Researcher: The target is Methyltransferase type 11 from Flavobacteriales: MTLSIEIFKTNIQQHKDAERIAQKLQSFFPDAAITFDLEDCDRILRIMTPNNDLNKVPELVKQNGFECEVLL

The starting nanobody, numbered sequentially along the chain, is: EVQLVESGGGLVQAGGFLRLSCELRGSTSSPYTEAWFRQAPGKEREFVAGMGVFTSYNEFVKGRFTISRDNAKSTVYLQMSSLKPEDTAIYFCARSRRIIVRFLPEEFDYWGRGTQVTVSS

This is the structural model for those sequences.
């Protein structure tokens, strides 16, 4: 079993927006542990899951009107 | 400094009820996720109820406990009814600045000192 962890920088400012996106991400990745840290300067989205293609995460966030890129 | 202050614990008879309160003091931002955990002697801390993106309950307390929030008072409540001796434990409230989907103890940044709940037969 491989646990995949990805950390993304976003420009999400409001808790309500992060909630909405977290719900959409969870429907795409039902086995994931999803968190947002909006107090971080990079407004971090973290996703941790055993078996998912996380390349779709930035696309989904962008489709909902926000920036999202992998934080190296 | 952020501080969580629990209150409302005590000794009750089986079948009784209690309302636990958890007040957030010293916060400069609104912590997003709140939860209650409990720990009985010799056991690991276990999840009881949480309020975040979703409201969730441990199977052992569903239908008997209700979590709620009063944002104006910066307070989270745990209404406990139909109490059983196996509910005896120290109850801890926890908060995180993060938006959390799954209520794992390691995701919580702030913890209260706990309030004792004892349910007698």
């Amino acid at each position: 079993m491989t646990l995949s962890i990805e950390i993304f920088k976003t420009n999400i400012q409001q808790h309500k927006d992060a909630e909405r996106i977290a719900q959409k991400l969870q429907s795409f990745f039902p086995d994931a542990a999803i968190t947002f840290d909006l107090e971080d300067c990079d407004r971090i989205l973290r996703i941790m899951t055993p078996n998912n293609d996380l390349n779709k995460v930035p696309e989904l966030v962008k489709q909902n009107g926000f920036e999202c890129e992998v934080l190296l | 400094e952020v501080q969580l202050v629990e209150s409302g614990g005590g000794l009750v008879q089986a079948g009784g009820f209690l309302r636990l309160s958890c007040e957030l003091r010293g916060s400069t931002s609104s912590p997003y996720t709140e939860a209650w955990f409990r720990q009985a002697p010799g056991k690991e801390r276990e999840f009881v109820a949480g309020m975040g993106v979703f409201t969730s309950y441990n199977e052992f307390v569903k239908g008997r406990f209700t979590i709620s929030r009063d944002n104006a008072k910066s307070t989270v409540y745990l209404q406990m009814s139909s109490l059983k001796p196996e509910d005896t434990a120290i109850y801890f409230c926890a908060r995180s600045r993060r938006i959390i989907v799954r209520f794992l103890p390691e995701e919580f940044d702030y913890w209260g000192r706990g309030t004792q709940v004892t349910v007698s037969s």

Modeller: All structures and binding outcomes here are predictions, with no measured affinities behind them.

Researcher: Does Y32R/I99Y gain or lose affinity? Binder Y32 in CDR1 has no steady contact. I99 in CDR3 packs against target H15, F36 and L38 and shares a backbone hydrogen bond with F36.

Modeller: It is predicted to lose affinity, so the starting design remains the parent. No reliable pose emerges. Tyrosine may be too bulky for isoleucine's niche, though Y32R could also contribute.

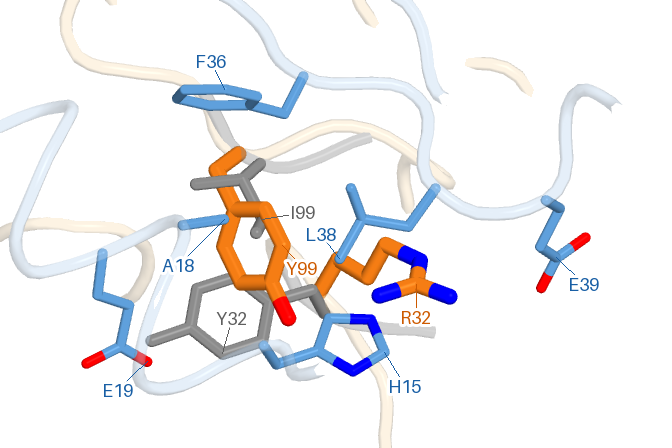
I99Y/Y32R on the parent's pose near target H15, E19 and F36, with old side chains gray, new ones orange and target residues blue. Dashes in these pictures mark polar contacts in a single prediction; only those that persist from model to model count as bonds in the text.

Researcher: What's the verdict on S29Y/S30T/Y32H/I100L? Binder S29 and Y32 lack steady contacts, S30 grazes target H15, and I100 grazes target I34 and T35.

Modeller: Unfavorable: weaker predicted binding. The complex is uncertain, and such sparse original contacts don't explain why.

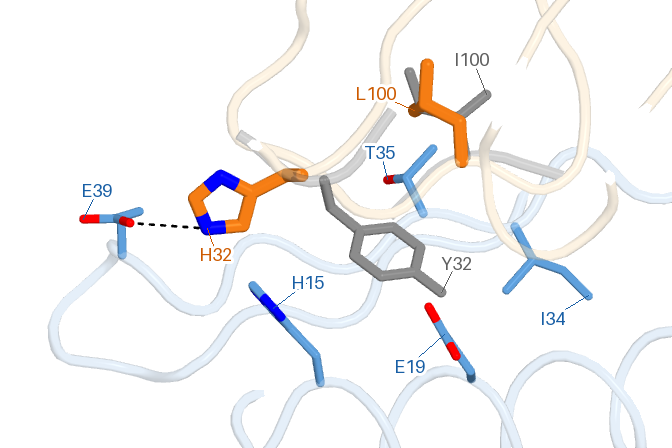
Y32H/I100L near target H15, I34 and T35.

Researcher: Would Y32F/R102H hurt the grip? Binder Y32 has no regular partner, and R102 in CDR3 brushes target D31 and A32.

Modeller: Yes, it is expected to weaken binding. The nanobody finds no convincing placement, and neither mutation can be singled out.

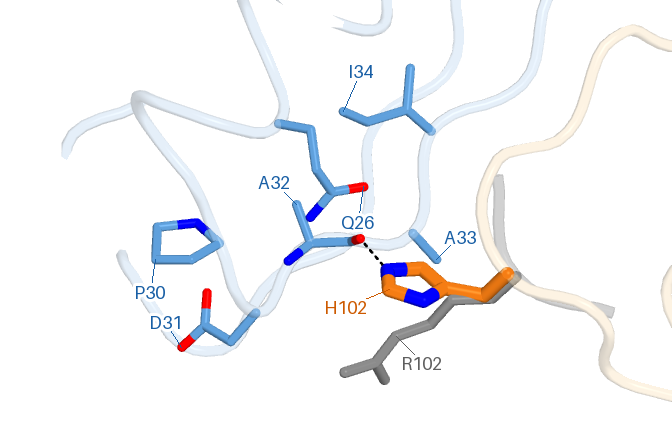
R102H near target D31 and A32.

Researcher: What's the outcome of I99L alone, at the residue resting against target H15, F36 and L38?

Modeller: A reduction in predicted binding, with no dependable pose. Leucine is equally hydrophobic, so shape probably matters. Isoleucine branches next to the backbone, which suits an extended chain pairing with the target's strand.

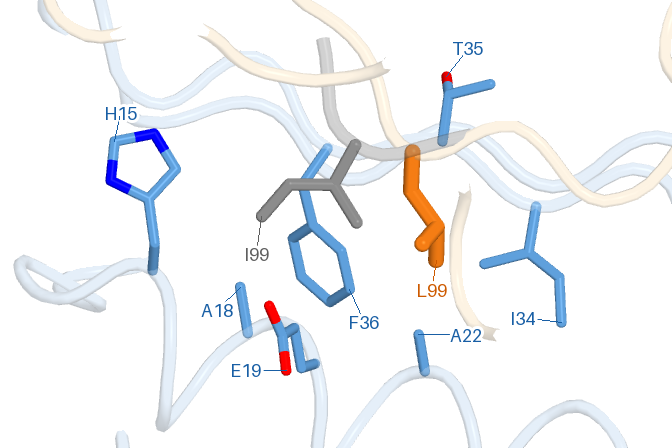
I99L on the parent's pose near target H15, A18 and F36.

Researcher: Does V101D lose affinity? This CDR3 valine lies against target Q26 and I34, with a backbone hydrogen bond to I34.

Modeller: Yes, predicted affinity is lost, and the pose is unresolved. Aspartate probably pays to bury its charge, and it is a poor strand former.

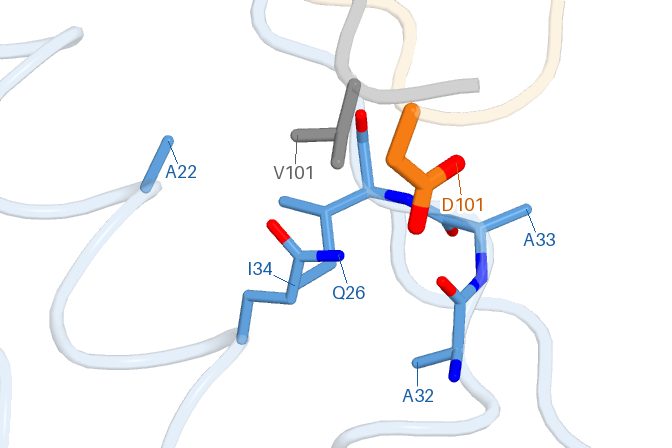
V101D on the parent's pose near target A22, Q26 and I34.

Researcher: Does R102P favor binding or disfavor it? The arginine only skims target D31 and A32.

Modeller: The prediction strongly favors it, and this mutant becomes the parent. Proline lightly touches target A32 and A33, while binder I99 and V101 lose their packing against target L38 and I34, respectively. Contacts don't explain the gain. Proline may stiffen CDR3 in a useful shape.

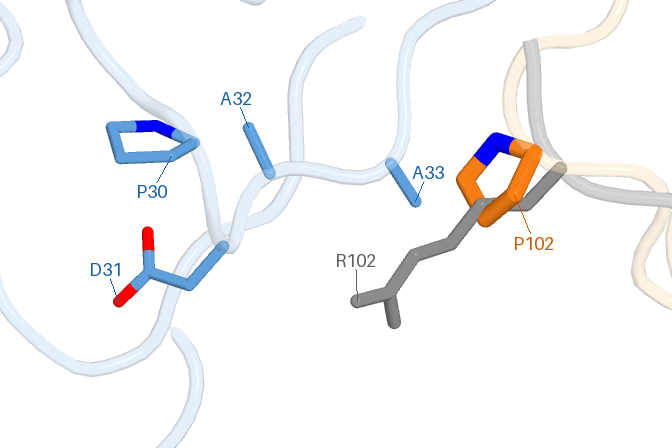
R102P near target A32 and A33.

Researcher: How does I99Y/V101N compare with that parent? Binder I99 touches target H15, A18 and F36, V101 touches target Q26, and both pair with the target's backbone.

Modeller: It loses much predicted affinity and has no credible pose. One side chain grows and the other turns polar, and either could disturb the pairing.

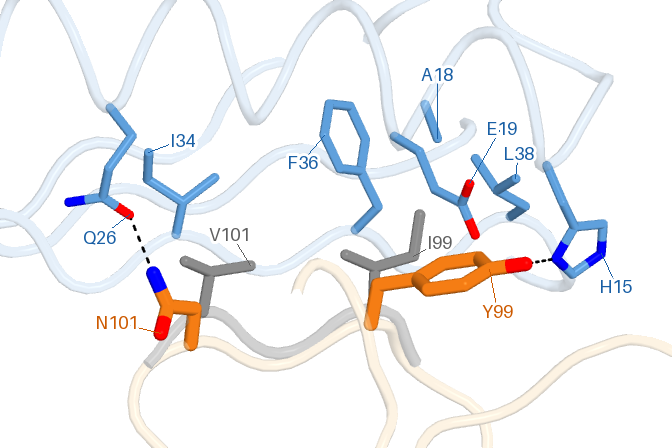
I99Y/V101N near target H15, Q26, I34 and F36.

Researcher: What's the verdict on R98G? This CDR3 arginine leans on target F36 and D37.

Modeller: Unfavorable: far weaker modelled binding, with the placement uncertain. Glycine removes the packing side chain and probably loosens the backbone beside binder I99.

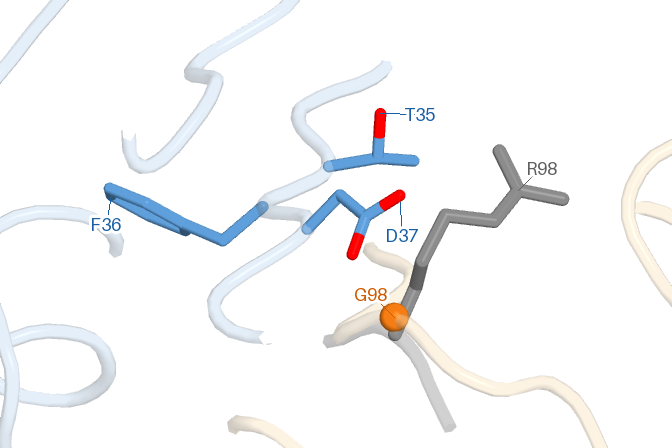
R98G near target T35, F36 and D37.

Researcher: Would S29F/E34M/R98S/E107L hurt? Binder S29 grazes target E39, and binder E34 has no steady contact. R98 meets target F36 and D37, while E107 touches target T35 and forms a salt bridge with target R46.

Modeller: Yes, predicted binding weakens greatly, and no clear complex forms. Serine, like glycine, may be too short at 98, but the other mutations confound that reading.

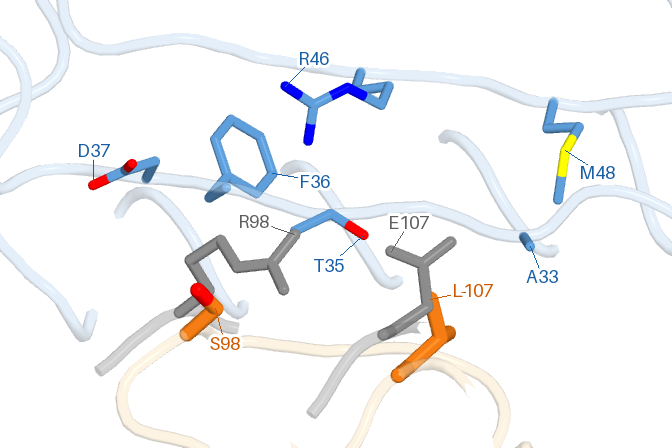
R98S/E107L near target F36, D37 and R46.

Researcher: What's the outcome of P31T/R98M/L104R/E107A? Binder P31 has no steady contact and L104 brushes target A33. R98 still meets target F36 and D37, and E107 target T35 and R46.

Modeller: A predicted improvement, and all four carry forward. M98 lies along target T35, F36 and D37, and R104 packs against target A33. Binder T31 and A107 have no steady contacts, so the salt bridge seems dispensable. In CDR2, V53 trades packing on target E19 for K16, and both V53 and F54 gain backbone hydrogen bonds to E19. Methionine plausibly preserves arginine's long packing surface, but no mutation earns individual credit.

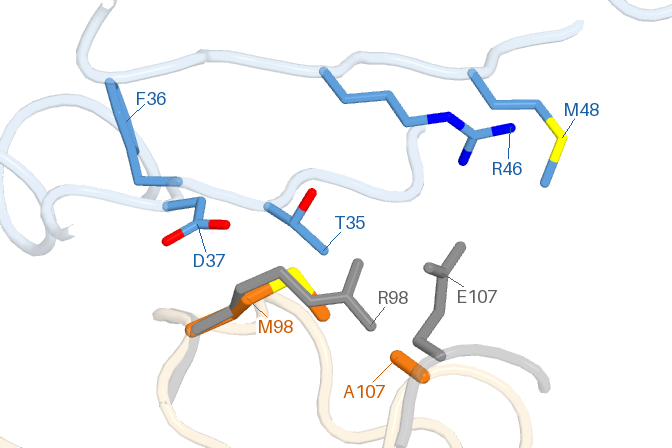
R98M/E107A near target T35, D37 and R46.

Researcher: Does R97Y/I99T/I100V/P102F lose affinity? Binder R97 forms a salt bridge with target D37 and touches E39. I99 contacts target H15, A18, E19 and F36. I100 skims target I34 and T35, and P102 skims target Q26, A32 and A33.

Modeller: Yes, much of the predicted affinity goes, along with any trustworthy pose. Losing the positive charge, the isoleucine at 99 or the proline could each be responsible.

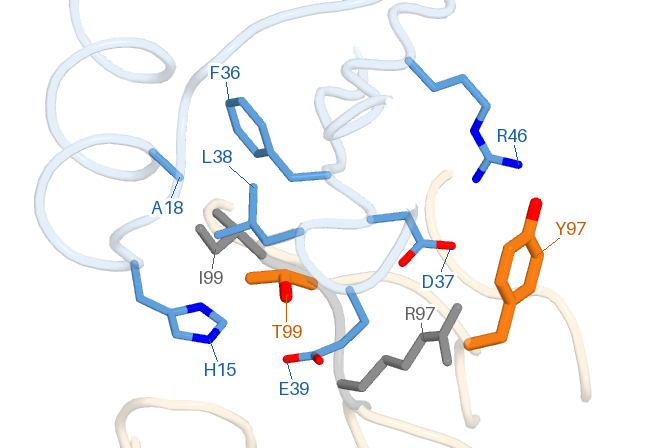
I99T/R97Y near target H15, F36, D37 and E39.

Researcher: Does F54M favor binding? The phenylalanine rests against target E19 and Q23, and its backbone hydrogen-bonds to E19.

Modeller: The prediction disfavors it. Methionine only grazes target Q23, and the hydrogen bond disappears. Binder V53 shifts from target K16 to E19, and V101 loses target A22. A flat ring probably seats CDR2 better on this helix.

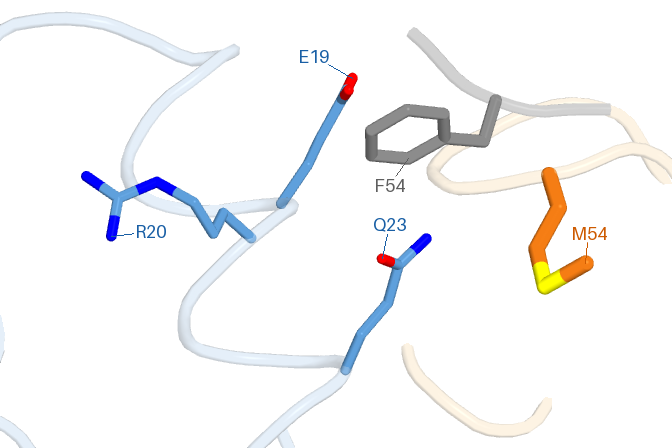
F54M near target E19, R20 and Q23.

Researcher: Does Y32M/G52N gain or lose affinity? Binder Y32 now packs against target H15 and hydrogen-bonds to E19, which G52 in CDR2 scarcely reaches.

Modeller: It gains predicted affinity and becomes the parent. M32 has no steady contact, but N52 packs against target E19 and hydrogen-bonds to it. Binder F54 swaps target Q23 for K16, and I99 loses target A18. Asparagine's amide suits a carboxylate and seems to take over the tyrosine's role, although neither mutation is seen alone.

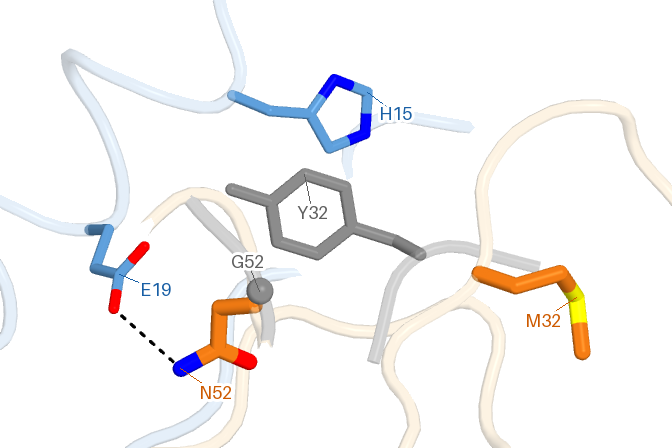
Y32M/G52N near target H15 and E19.

Researcher: What's the verdict on N52D/F54I? Binder N52 hydrogen-bonds to target E19, as does the backbone of F54, whose ring spans target K16, E19 and R20.

Modeller: Unfavorable: much weaker predicted binding, without a settled pose. Aspartate would put a negative charge beside target E19, but losing the ring might be enough.

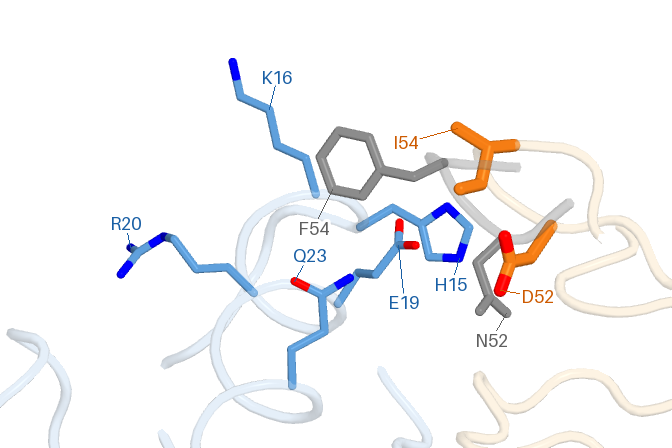
F54I/N52D near target K16, E19 and R20.

Researcher: Would I99N/I100L hurt? Binder I99 contacts target H15, E19 and F36, while I100 just reaches target I34 and T35.

Modeller: Yes, binding is expected to weaken sharply, and the docking is unreliable. Asparagine probably lacks the shape and hydrophobic surface needed at 99, though I100L may share the blame.

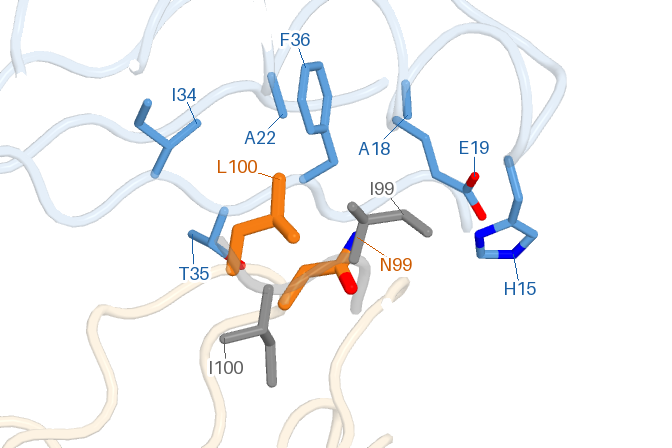
I99N/I100L near target H15, I34 and F36.

Researcher: What's the outcome of F54I alone, replacing the ring against target K16, E19 and R20?

Modeller: A large predicted reduction, with no well-defined complex. So the earlier double mutant says little about N52D. Neither isoleucine nor methionine substitutes here, suggesting that the helix's long side chains suit a broad aromatic face.

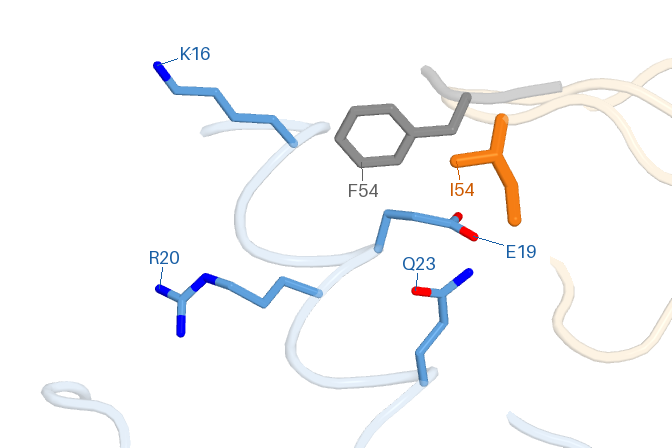
F54I near target K16, E19 and R20.

Researcher: Does V53G/R97H/V101I/R104T lose affinity? Binder V53 touches target H15 and K16 and hydrogen-bonds to E19. R97 meets target D37 and E39, V101 target A22, Q26 and I34, and R104 target A33.

Modeller: Yes, predicted affinity falls steeply. I101 keeps valine's contacts, but H97 turns the salt bridge into a hydrogen bond, and T104 loses target A33. G53's backbone bonds to target Q23 instead, binder N52 leaves target E19, and F54 moves from target K16 to Q23 and Q26. CDR2 appears to slide along the helix, though the cause isn't isolated.

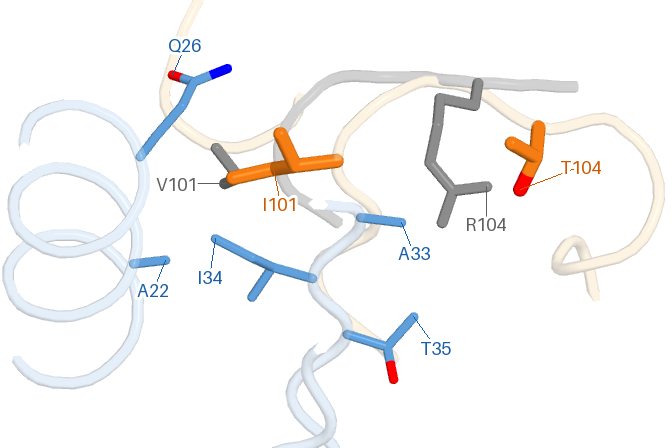
V101I/R104T near target A22, Q26, A33 and I34.

Researcher: Does I100V/R104L favor binding? Binder I100 brushes target I34 and T35, and R104 packs against target A33.

Modeller: It is strongly disfavored in the prediction. V100 keeps the light contacts, L104 only grazes target A33, and binder R97 stops packing against target E39. These small shifts hardly explain so large a drop.

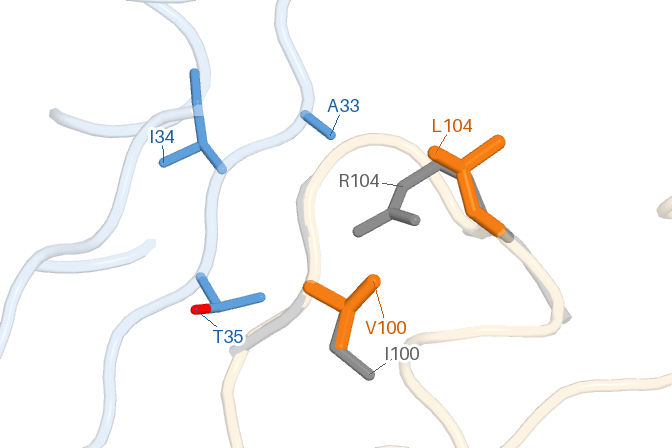
I100V/R104L near target A33, I34 and T35.

Researcher: Does S30D/N52R gain or lose affinity? Binder S30 skims target E39, and N52 packs against and hydrogen-bonds to target E19.

Modeller: It loses a great deal of predicted affinity. R52 forms a salt bridge with target E19 and binder M32 gains target H15, but D30 sits near the like charge of target E39. That repulsion, or arginine's bulk, may outweigh the new bridge.

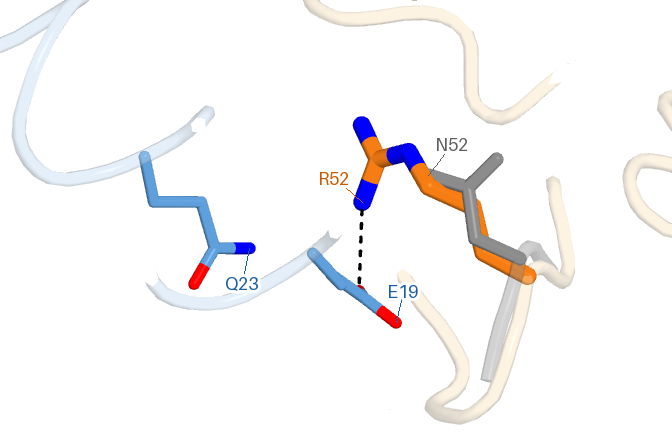
N52R near target E19 and Q23.

Researcher: Which design is best overall?

Modeller: The one carrying P31T/Y32M/G52N/R98M/R102P/L104R/E107A, with a confidently modelled interface and far better predicted binding than the start: EVQLVESGGGLVQAGGFLRLSCELRGSTSSTMTEAWFRQAPGKEREFVAGMNVFTSYNEFVKGRFTISRDNAKSTVYLQMSSLKPEDTAIYFCARSRMIIVPFRPEAFDYWGRGTQVTVSS

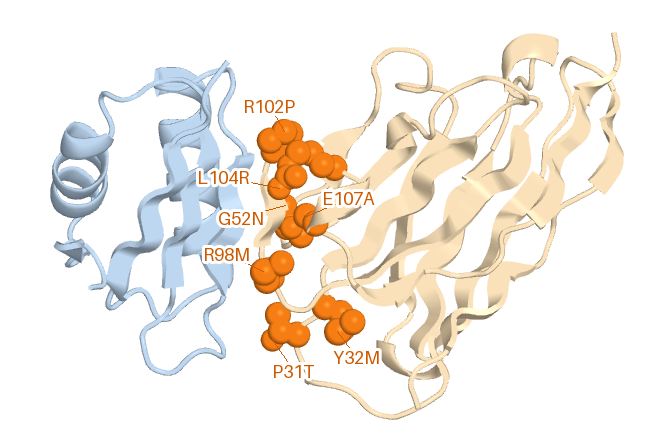
The final complex, target pale blue and binder pale orange, with side chains that differ from the start as orange spheres.

Researcher: What does this target want from a binder?

Modeller: The predictions favor a CDR3 that pairs with the target's strand at I34 and F36, using branched hydrophobic residues, isoleucine at 99 and valine at 101. Around them they favor arginine at 97 for target D37, a long side chain at 98, proline at 102 and, less certainly, arginine at 104 against target A33.

On the target's helix, they favor CDR2 gathered around E19: asparagine at 52 as a hydrogen-bond donor, valine at 53 against target H15 and K16, and phenylalanine at 54 across target K16, E19 and R20.

They disfavor glycine at 98, even a conservative swap at 99, aspartate at 101, losing the ring at 54 and, tentatively, negative charge near target E39.